The target is an ester cyclase from Actinomycetes.

Target sequence: MSTPEQNKAVLERYYEECLNKGNLDVIYEGATEDHISHGTAANGKEGVEHLKEWVRLQRASFPDLHVTVDDWILEGNKVVSRFTARGTHTGDDYAGLIPAQGRKLEIPGIVIDEFDDAGKIVESWFSMDSYDLATQLGAFDAPPA

Starting minibinder sequence: EKKELSFSDRVIIFILKFFLKKTKNPEVRKLLEELIERVEEGKEVDVSGLEYVKDNFKNPTVKKFVEQLIIFVSNRDSVDPREMFALLDKVL

Folding the sequences together gives this model.
């Protein structure tokens, strides 16, 4: 049976190795094969591959992506992370829609991660202000003259 | 050449393109492509196709998103773009 502290450690490794360093295969250590992610491009679809692909796409847009967790809340089989994601938009078009213009991103968010008894993440609820994100990346700016 | 698009036009084009990338229904895709083109060209938009198909969306949050999209496309000042994005985050 995993403890709340062991569940947090899974997430600390995910943030550091997967999100911050790009070691995407760490996801298979921490999450179940049928993991469900909400609030990402995969939104509600089963399959840990959807989470891995989502992370890959974020890092493709922001090669210097760095996420810090500002606050941790542990309760039962759930861990809540209040984080700040930072990066520079120098890579791929974001969501295939926003061209890279070297804009800096600094955006807060919250994730609720639910764990099974074996200490694997089975379901995640991600929340972030996507209008603020699109604004920071210049999605709504007038085209150059 | 072409008249510059307003801020609201740029926001609605982004939202339409995002929805277009997420939907696989060919009828809805065609409607979205036509709407995007007309907004980009500064032409009058016609949402009657989306009004006709909106009741076919089974997910209530998607239906609410489409209802707000129709209003936003028709009168850009009547909808807060942040509300559209909040709905977008939940279903698309």
């Amino acid at each position: 049976m995993s403890t709340p502290e062991q569940n947090k450690a899974v997430l600390e490794r995910y943030y550091e190795e997967c999100l911050n360093k790009g070691n995407l295969d760490v996801i298979y250590e921490g999450a179940t094969e049928d993991h469900i992610s909400h609030g990402t491009a995969a939104n509600g679809k089963e399959g840990v591959e959807h989470l891995k692909e989502w992370v890959r796409l974020q890092r493709a847009s922001f090669p210097d992506l760095h996420v810090t967790v500002d606050d941790w809340i542990l309760e039962g089989n759930k861990v809540v992370s209040r984080f700040t994601a930072r990066g520079t938009h120098t890579g791929d078009d974001y969501a295939g829609l926003i061209p890279a213009q070297g804009r800096k991103l600094e955006i807060p968010g919250i994730v609720i991660d639910e764990f099974d008894d074996a200490g694997k993440i089975v379901e995640s609820w991600f929340s972030m202000d996507s209008y603020d994100l699109a604004t920071q990346l210049g999605a709504f700016d007038a085209p150059p003259a | 050449e072409k008249k510059e698009l307003s801020f609201s036009d740029r926001v609605i084009i982004f939202i339409l393109k995002f929805f277009l990338k997420k939907t696989k229904n060919p009828e809805v895709r065609k409607l979205l492509e036509e709407l995007i083109e007309r907004v980009e060209e500064g032409k009058e938009v016609d949402v009657s196709g989306l009004e006709y198909v909106k009741d076919n969306f089974k997910n209530p949050t998607v239906k609410k998103f489409v209802e707000q999209l129709i209003i936003f496309v028709s009168n850009r000042d009547s909808v807060d773009p942040r509300e559209m994005f909040a709905l977008l985050d939940k279903v698309l």

All structures and effects described here were predicted, and none rests on a binding measurement.

The first step, F7K+I15F+E40Q+K90Q, scored below the starting binder, which remained the reference. In binder helix 1, F7 had rested against the target's F140. Lysine kept that contact, though a flexible, charged chain is probably a poorer partner for an aromatic ring. Positions 15 and 40 made no lasting contact before or after, and Q90 only grazed the target's N43. No single replacement could be blamed.

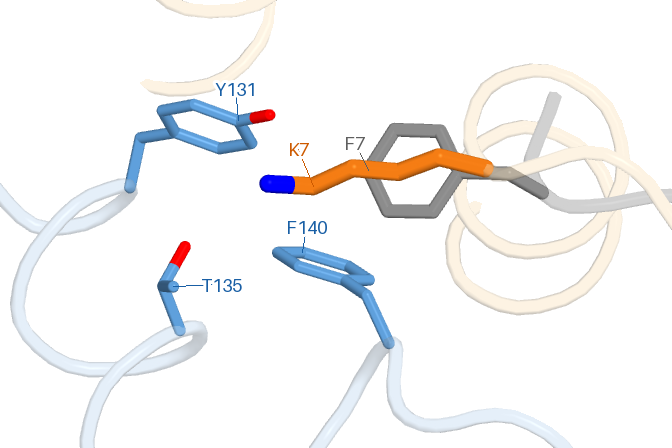
F7K beside target Y131, T135 and F140, with the old side chain gray, the new one orange and target residues blue. In every panel, a dashed line is a polar contact in that particular model; some don't hold up in repeat predictions, and the text doesn't count them.

L88Y, in binder helix 5, was predicted to be deleterious and was dropped. Neither leucine nor tyrosine held a contact with the target, so the interface offered no explanation.

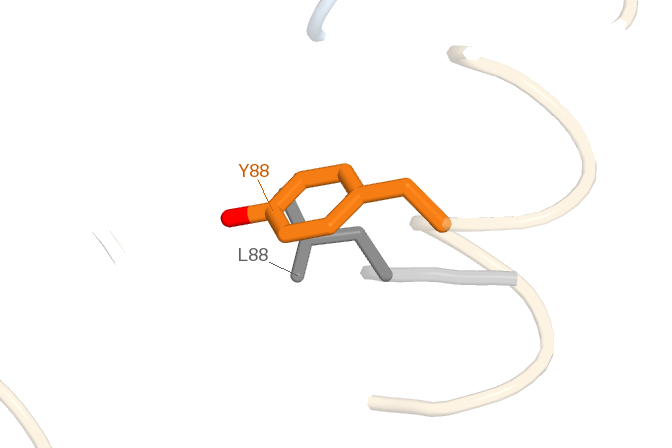
L88Y, with no target residue near enough to draw.

The third step, F7W+V11F+P81L+R82Y, scored far below the reference and gave no reliable model of the complex. The binder's F7 and V11 had both lain against target F140, where two larger rings may have caused crowding. In helix 5, P81 and R82 had touched target Y131, and R82 had formed a salt bridge with target D129 that uncharged tyrosine could not reproduce.

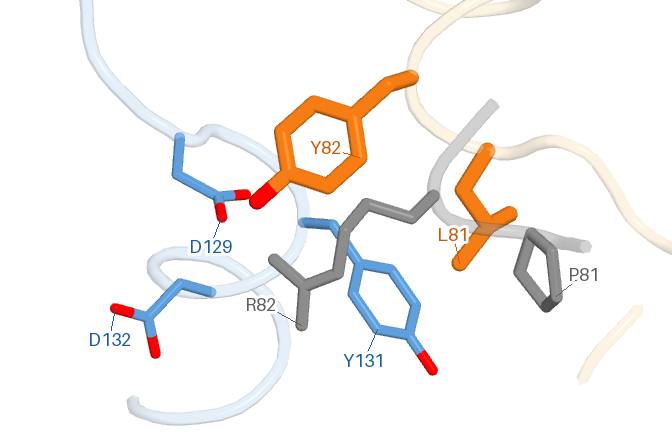
R82Y and P81L laid onto the earlier pose, near target D129, Y131 and D132.

V11H alone was predicted to be strongly deleterious. Histidine kept valine's contact with target F140 and also reached target Y131, to which it hydrogen-bonded. However, the binder's F7 lost its hold on F140, and its F85 left target S130. The larger, polar ring apparently disturbed the neighboring packing by more than a hydrogen bond could repay.

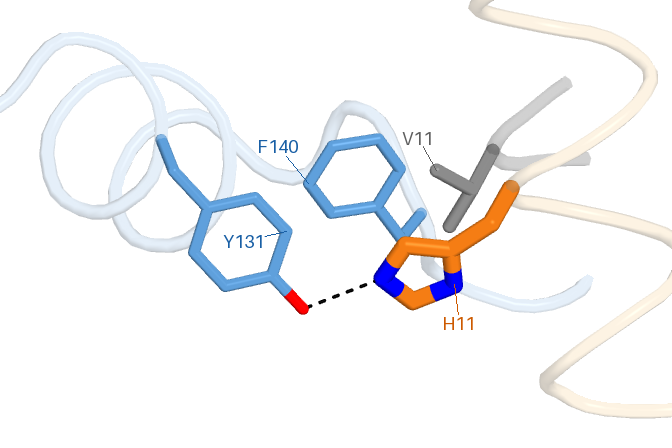
V11H with target Y131 and F140.

Next, F7A+R10V+F14I+F85Y fell far below the reference, and the binder could not be placed with confidence. Its F14 had occupied a hydrophobic patch formed by target L97, I98, A134, A139 and F140, while R10 had hydrogen-bonded to the backbone of target F140 and D141. Valine has no side-chain donor for such bonds, alanine and isoleucine offer less surface than phenylalanine, and Y85 added a hydroxyl to a ring that had lain against target S130, Y131 and F140. Any of these could have contributed.

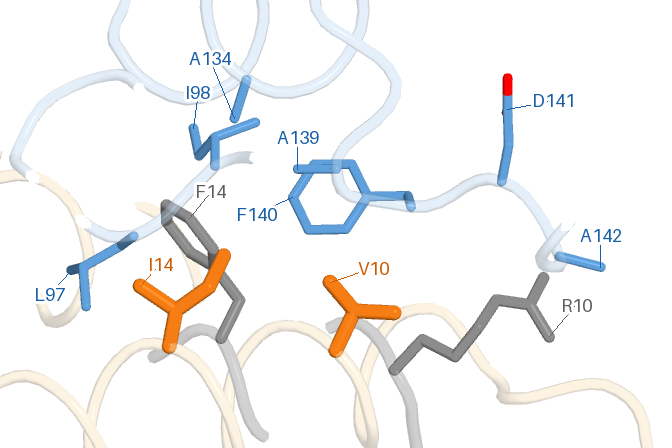
F14I and R10V among target L97, I98, A134, A139, F140, D141 and A142.

I12T was predicted to be neutral, and the reference stayed unchanged. Although in helix 1, this binder position had no sustained contact with the target as either residue, which may explain why a smaller, more polar side chain was tolerated.

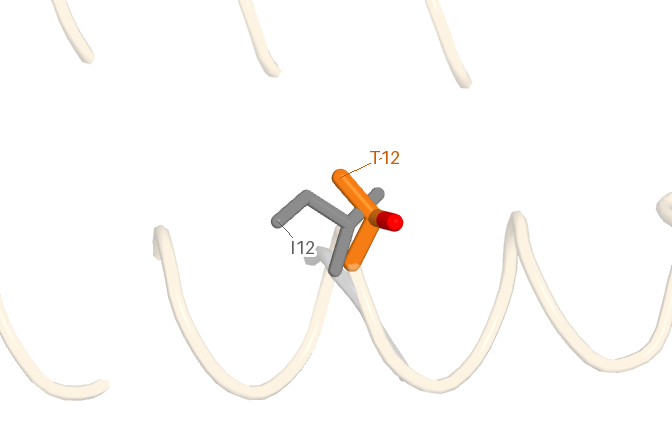
I12T, with no target residue within drawing range.

The seventh step, F7R+R10Y+K54R+V91N, scored above the reference and took its place. The binder's R7 preserved the contact with target F140 and added hydrogen bonds to target Y131 and T135. Arginine suits such a site because its aliphatic stem can lie along a ring while its guanidinium group reaches hydroxyls. Y10 gave up the old backbone hydrogen bonds but covered the target loop from F140 to A142 and extended to P143.

Elsewhere, binder F85 gained contact with target A134, and P81 loosened against target Y131. R54 made no stable contact, and position 91 merely brushed target A41 instead of N43. The helix 1 replacements were the likeliest source of the gain, although neither was tested alone.

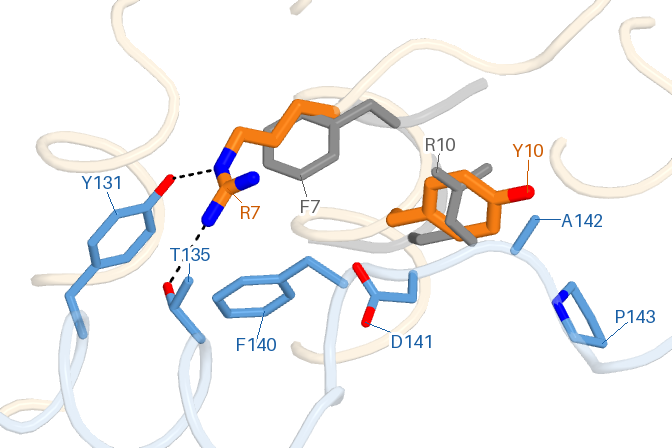
R10Y and F7R with target Y131, T135, F140, D141, A142 and P143.

Y10M+P81L+R82F+F85N was predicted to be highly deleterious, and the binder adopted a different pose. Its M10 touched target Y131 and F140 rather than following the loop to P143. With the salt bridge to D129 gone, F82 lay against target L57 and A95, and L81 also met A95. N85 traded broad aromatic packing for a hydrogen bond to the backbone of target G96. Helix 5 seemed to have lost the side chains that located it beside Y131.

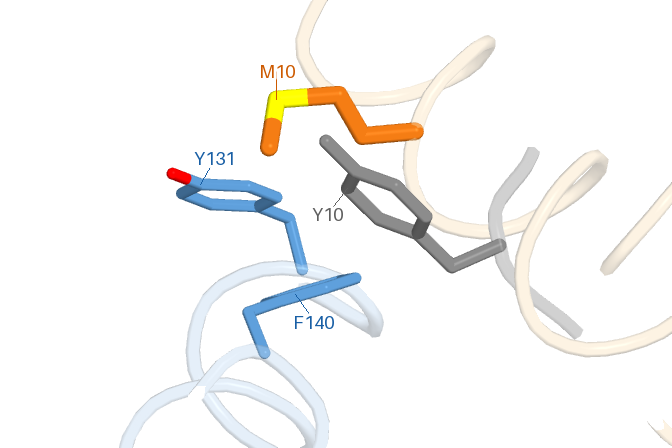
Y10M near target Y131 and F140, with the old binder laid onto the new pose.

With V11P+F85I+K90R+N91Q, the design scored far below the reference and had no dependable docking position. Proline lacks the amide hydrogen a helix needs, so it may have distorted binder helix 1 where V11 met target F140. Isoleucine removed the ring that had spanned target S130, Y131, A134 and F140. Binder positions 90 and 91 had made only glancing contacts and were less likely causes.

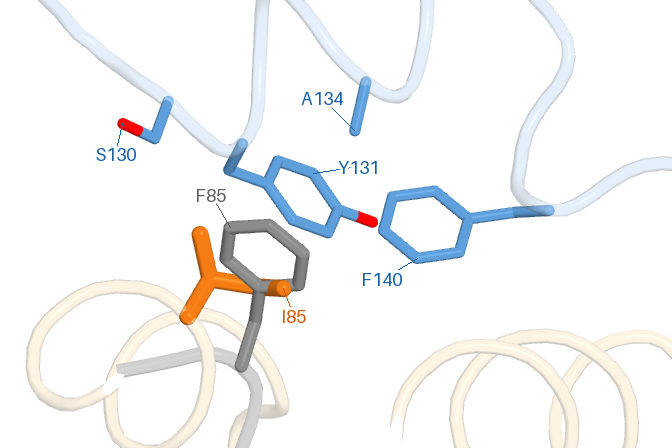
F85I beside target S130, Y131, A134 and F140.

The tenth step, F85V, scored below the reference. Valine still touched target S130, Y131 and F140 but no longer reached A134, while binder P81 settled back against Y131. This isolated replacement suggested that the site preferred the reach of phenylalanine, although valine's lower helix propensity may also have mattered.

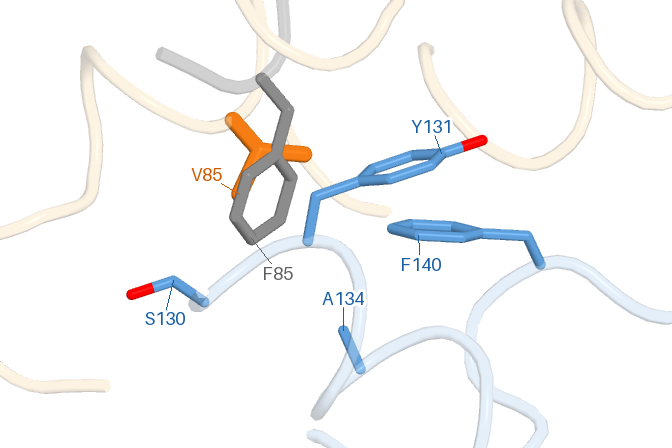
F85V with target S130, Y131, A134 and F140.

L88Y, now made in the reference from step seven, was predicted to be beneficial and was carried forward. Where leucine had made no lasting contact, tyrosine reached target L97, adding an aromatic face to a hydrophobic side chain already engaged by binder helix 1. Binder Y10 lost its contact with target P143. The same replacement had been deleterious in step two, when it did not reach the target, so the intervening replacements may have shifted the binder enough to bring L97 within range.

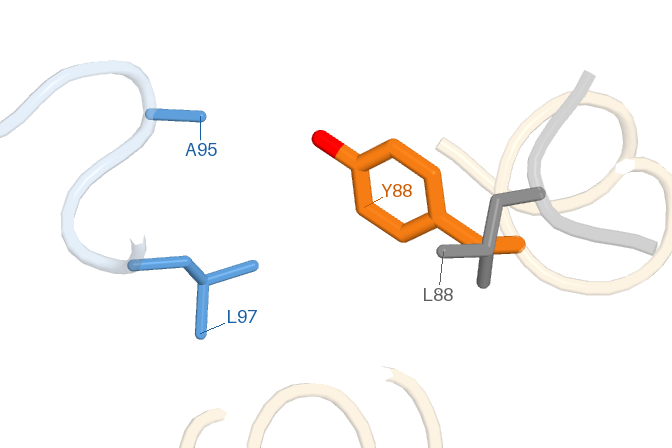
L88Y near target A95 and L97.

Y10V+R82M+F85L+Y88F scored far below this new reference, leaving no trustworthy model of the complex. Valine offered less surface to the target's F140 to A142 loop, methionine could not pair with the charge of target D129, and leucine removed the ring beside target Y131. F88 lacked only the hydroxyl of the tyrosine next to target L97. Their separate effects could not be resolved.

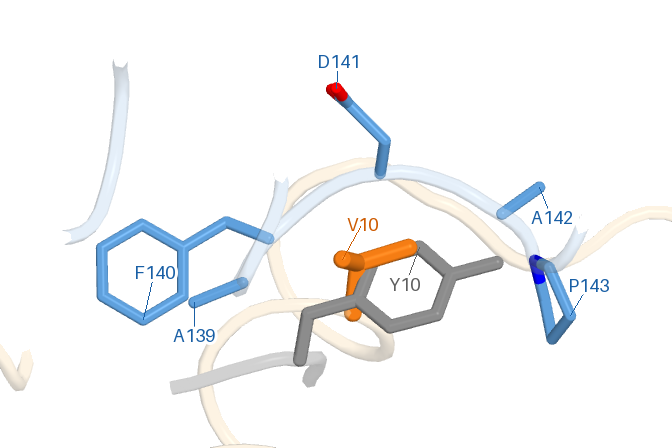
Y10V laid onto the earlier pose, beside target A139, F140, D141, A142 and P143.

The single replacement F18L, in helix 1, was predicted to be strongly deleterious. Leucine still touched target L97, and binder K21 exchanged its packing against target G96 for a hydrogen bond to the backbone of target A95. These modest changes hardly accounted for so large a loss. The phenyl ring may have covered L97 more fully or supported the binder's own core.

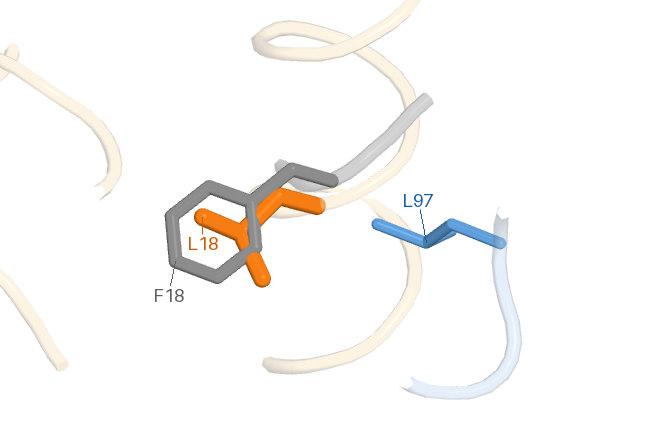
F18L against target L97.

I15F by itself scored far below the reference. Neither side chain had a steady hold on the target, yet binder F14 lost target A139, K21 lost G96, and F85 lost A134. A new backbone hydrogen bond between binder K90 and target N43 did not compensate. The bulkier ring probably altered packing within the binder and so displaced its contact residues.

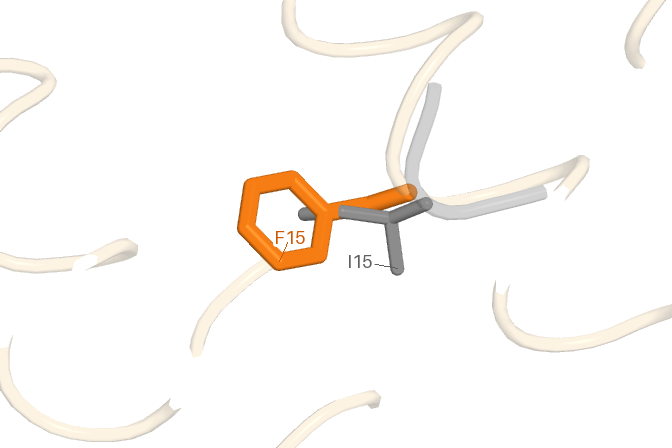
I15F, with no target residue close enough to show.

G49A, in binder helix 3, was also predicted to be strongly deleterious. Neither residue engaged the target, so the contacts left the result unexplained. The fold may have needed glycine's small size or backbone freedom there.

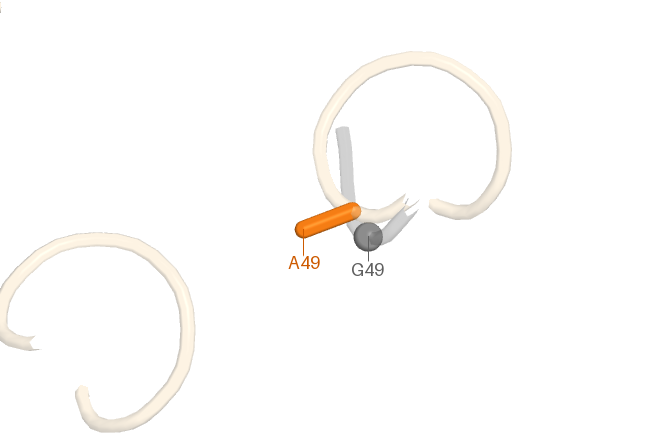
G49A, with no target residue near enough to appear.

F14N+F18Y+P81L+D89E scored far below the reference and yielded no convincing pose. Asparagine put a small polar group where binder F14 had covered target L97, I98, A139 and F140, plausibly the most costly change. Y18 added a hydroxyl near L97, L81 replaced the proline against target Y131, and E89 lengthened the side chain that had hydrogen-bonded to target S130. None was isolated here.

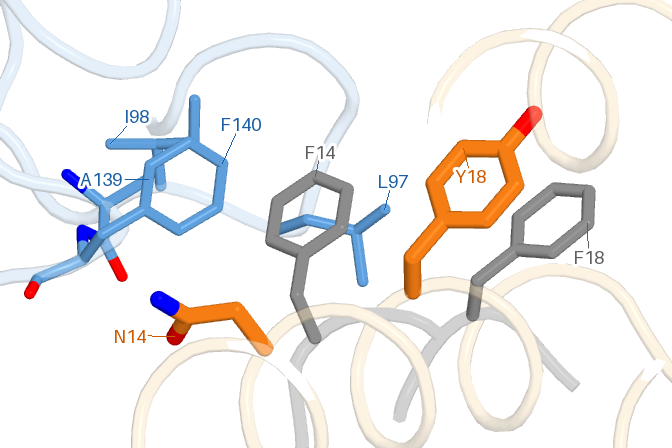
F14N and F18Y laid onto the earlier pose, with target L97, I98, A139 and F140.

The best design overall was the reference from step eleven, carrying F7R+R10Y+K54R+L88Y+V91N. It scored far above the starting binder, and its interface was predicted with confidence.

Final sequence: EKKELSRSDYVIIFILKFFLKKTKNPEVRKLLEELIERVEEGKEVDVSGLEYVRDNFKNPTVKKFVEQLIIFVSNRDSVDPREMFALYDKNL

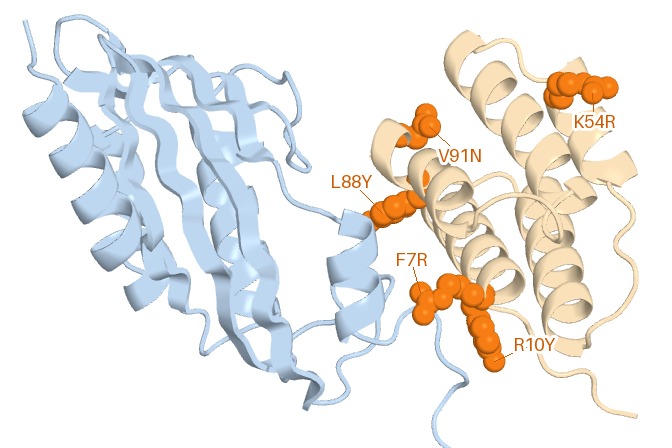
The final complex, with the target pale blue, the binder pale orange and side chains that differ from the start as orange spheres.

The predictions favored a binder that covered the target's hydrophobic surface around L97, Y131 and F140 with two helices. In binder helix 1, this meant a compact, nonpolar V11 against F140, phenylalanine at 14 across the patch from L97 to F140, and phenylalanine at 18 on L97, with K21 alongside. In helix 5, it meant P81 and F85 against Y131, and tyrosine at 88 provided it could reach L97. The best model added arginine at 7 for target Y131 and T135, tyrosine at 10 along the F140 to A142 loop, a positive R82 opposite target D129, and D89 bonded to target S130. Single replacements directly supported the choices at 11, 18, 85 and 88, while the other interface preferences rested on grouped replacements or modelled contacts.

The predictions disfavored shrinking the rings at binder positions 18 and 85, putting histidine at 11, and adding bulk at 15 or 49, even though those two positions lay outside the interface. Every variant that removed the charge at 82 also scored far lower, though always alongside other replacements. New hydrogen bonds were favored only where the surrounding hydrophobic packing survived.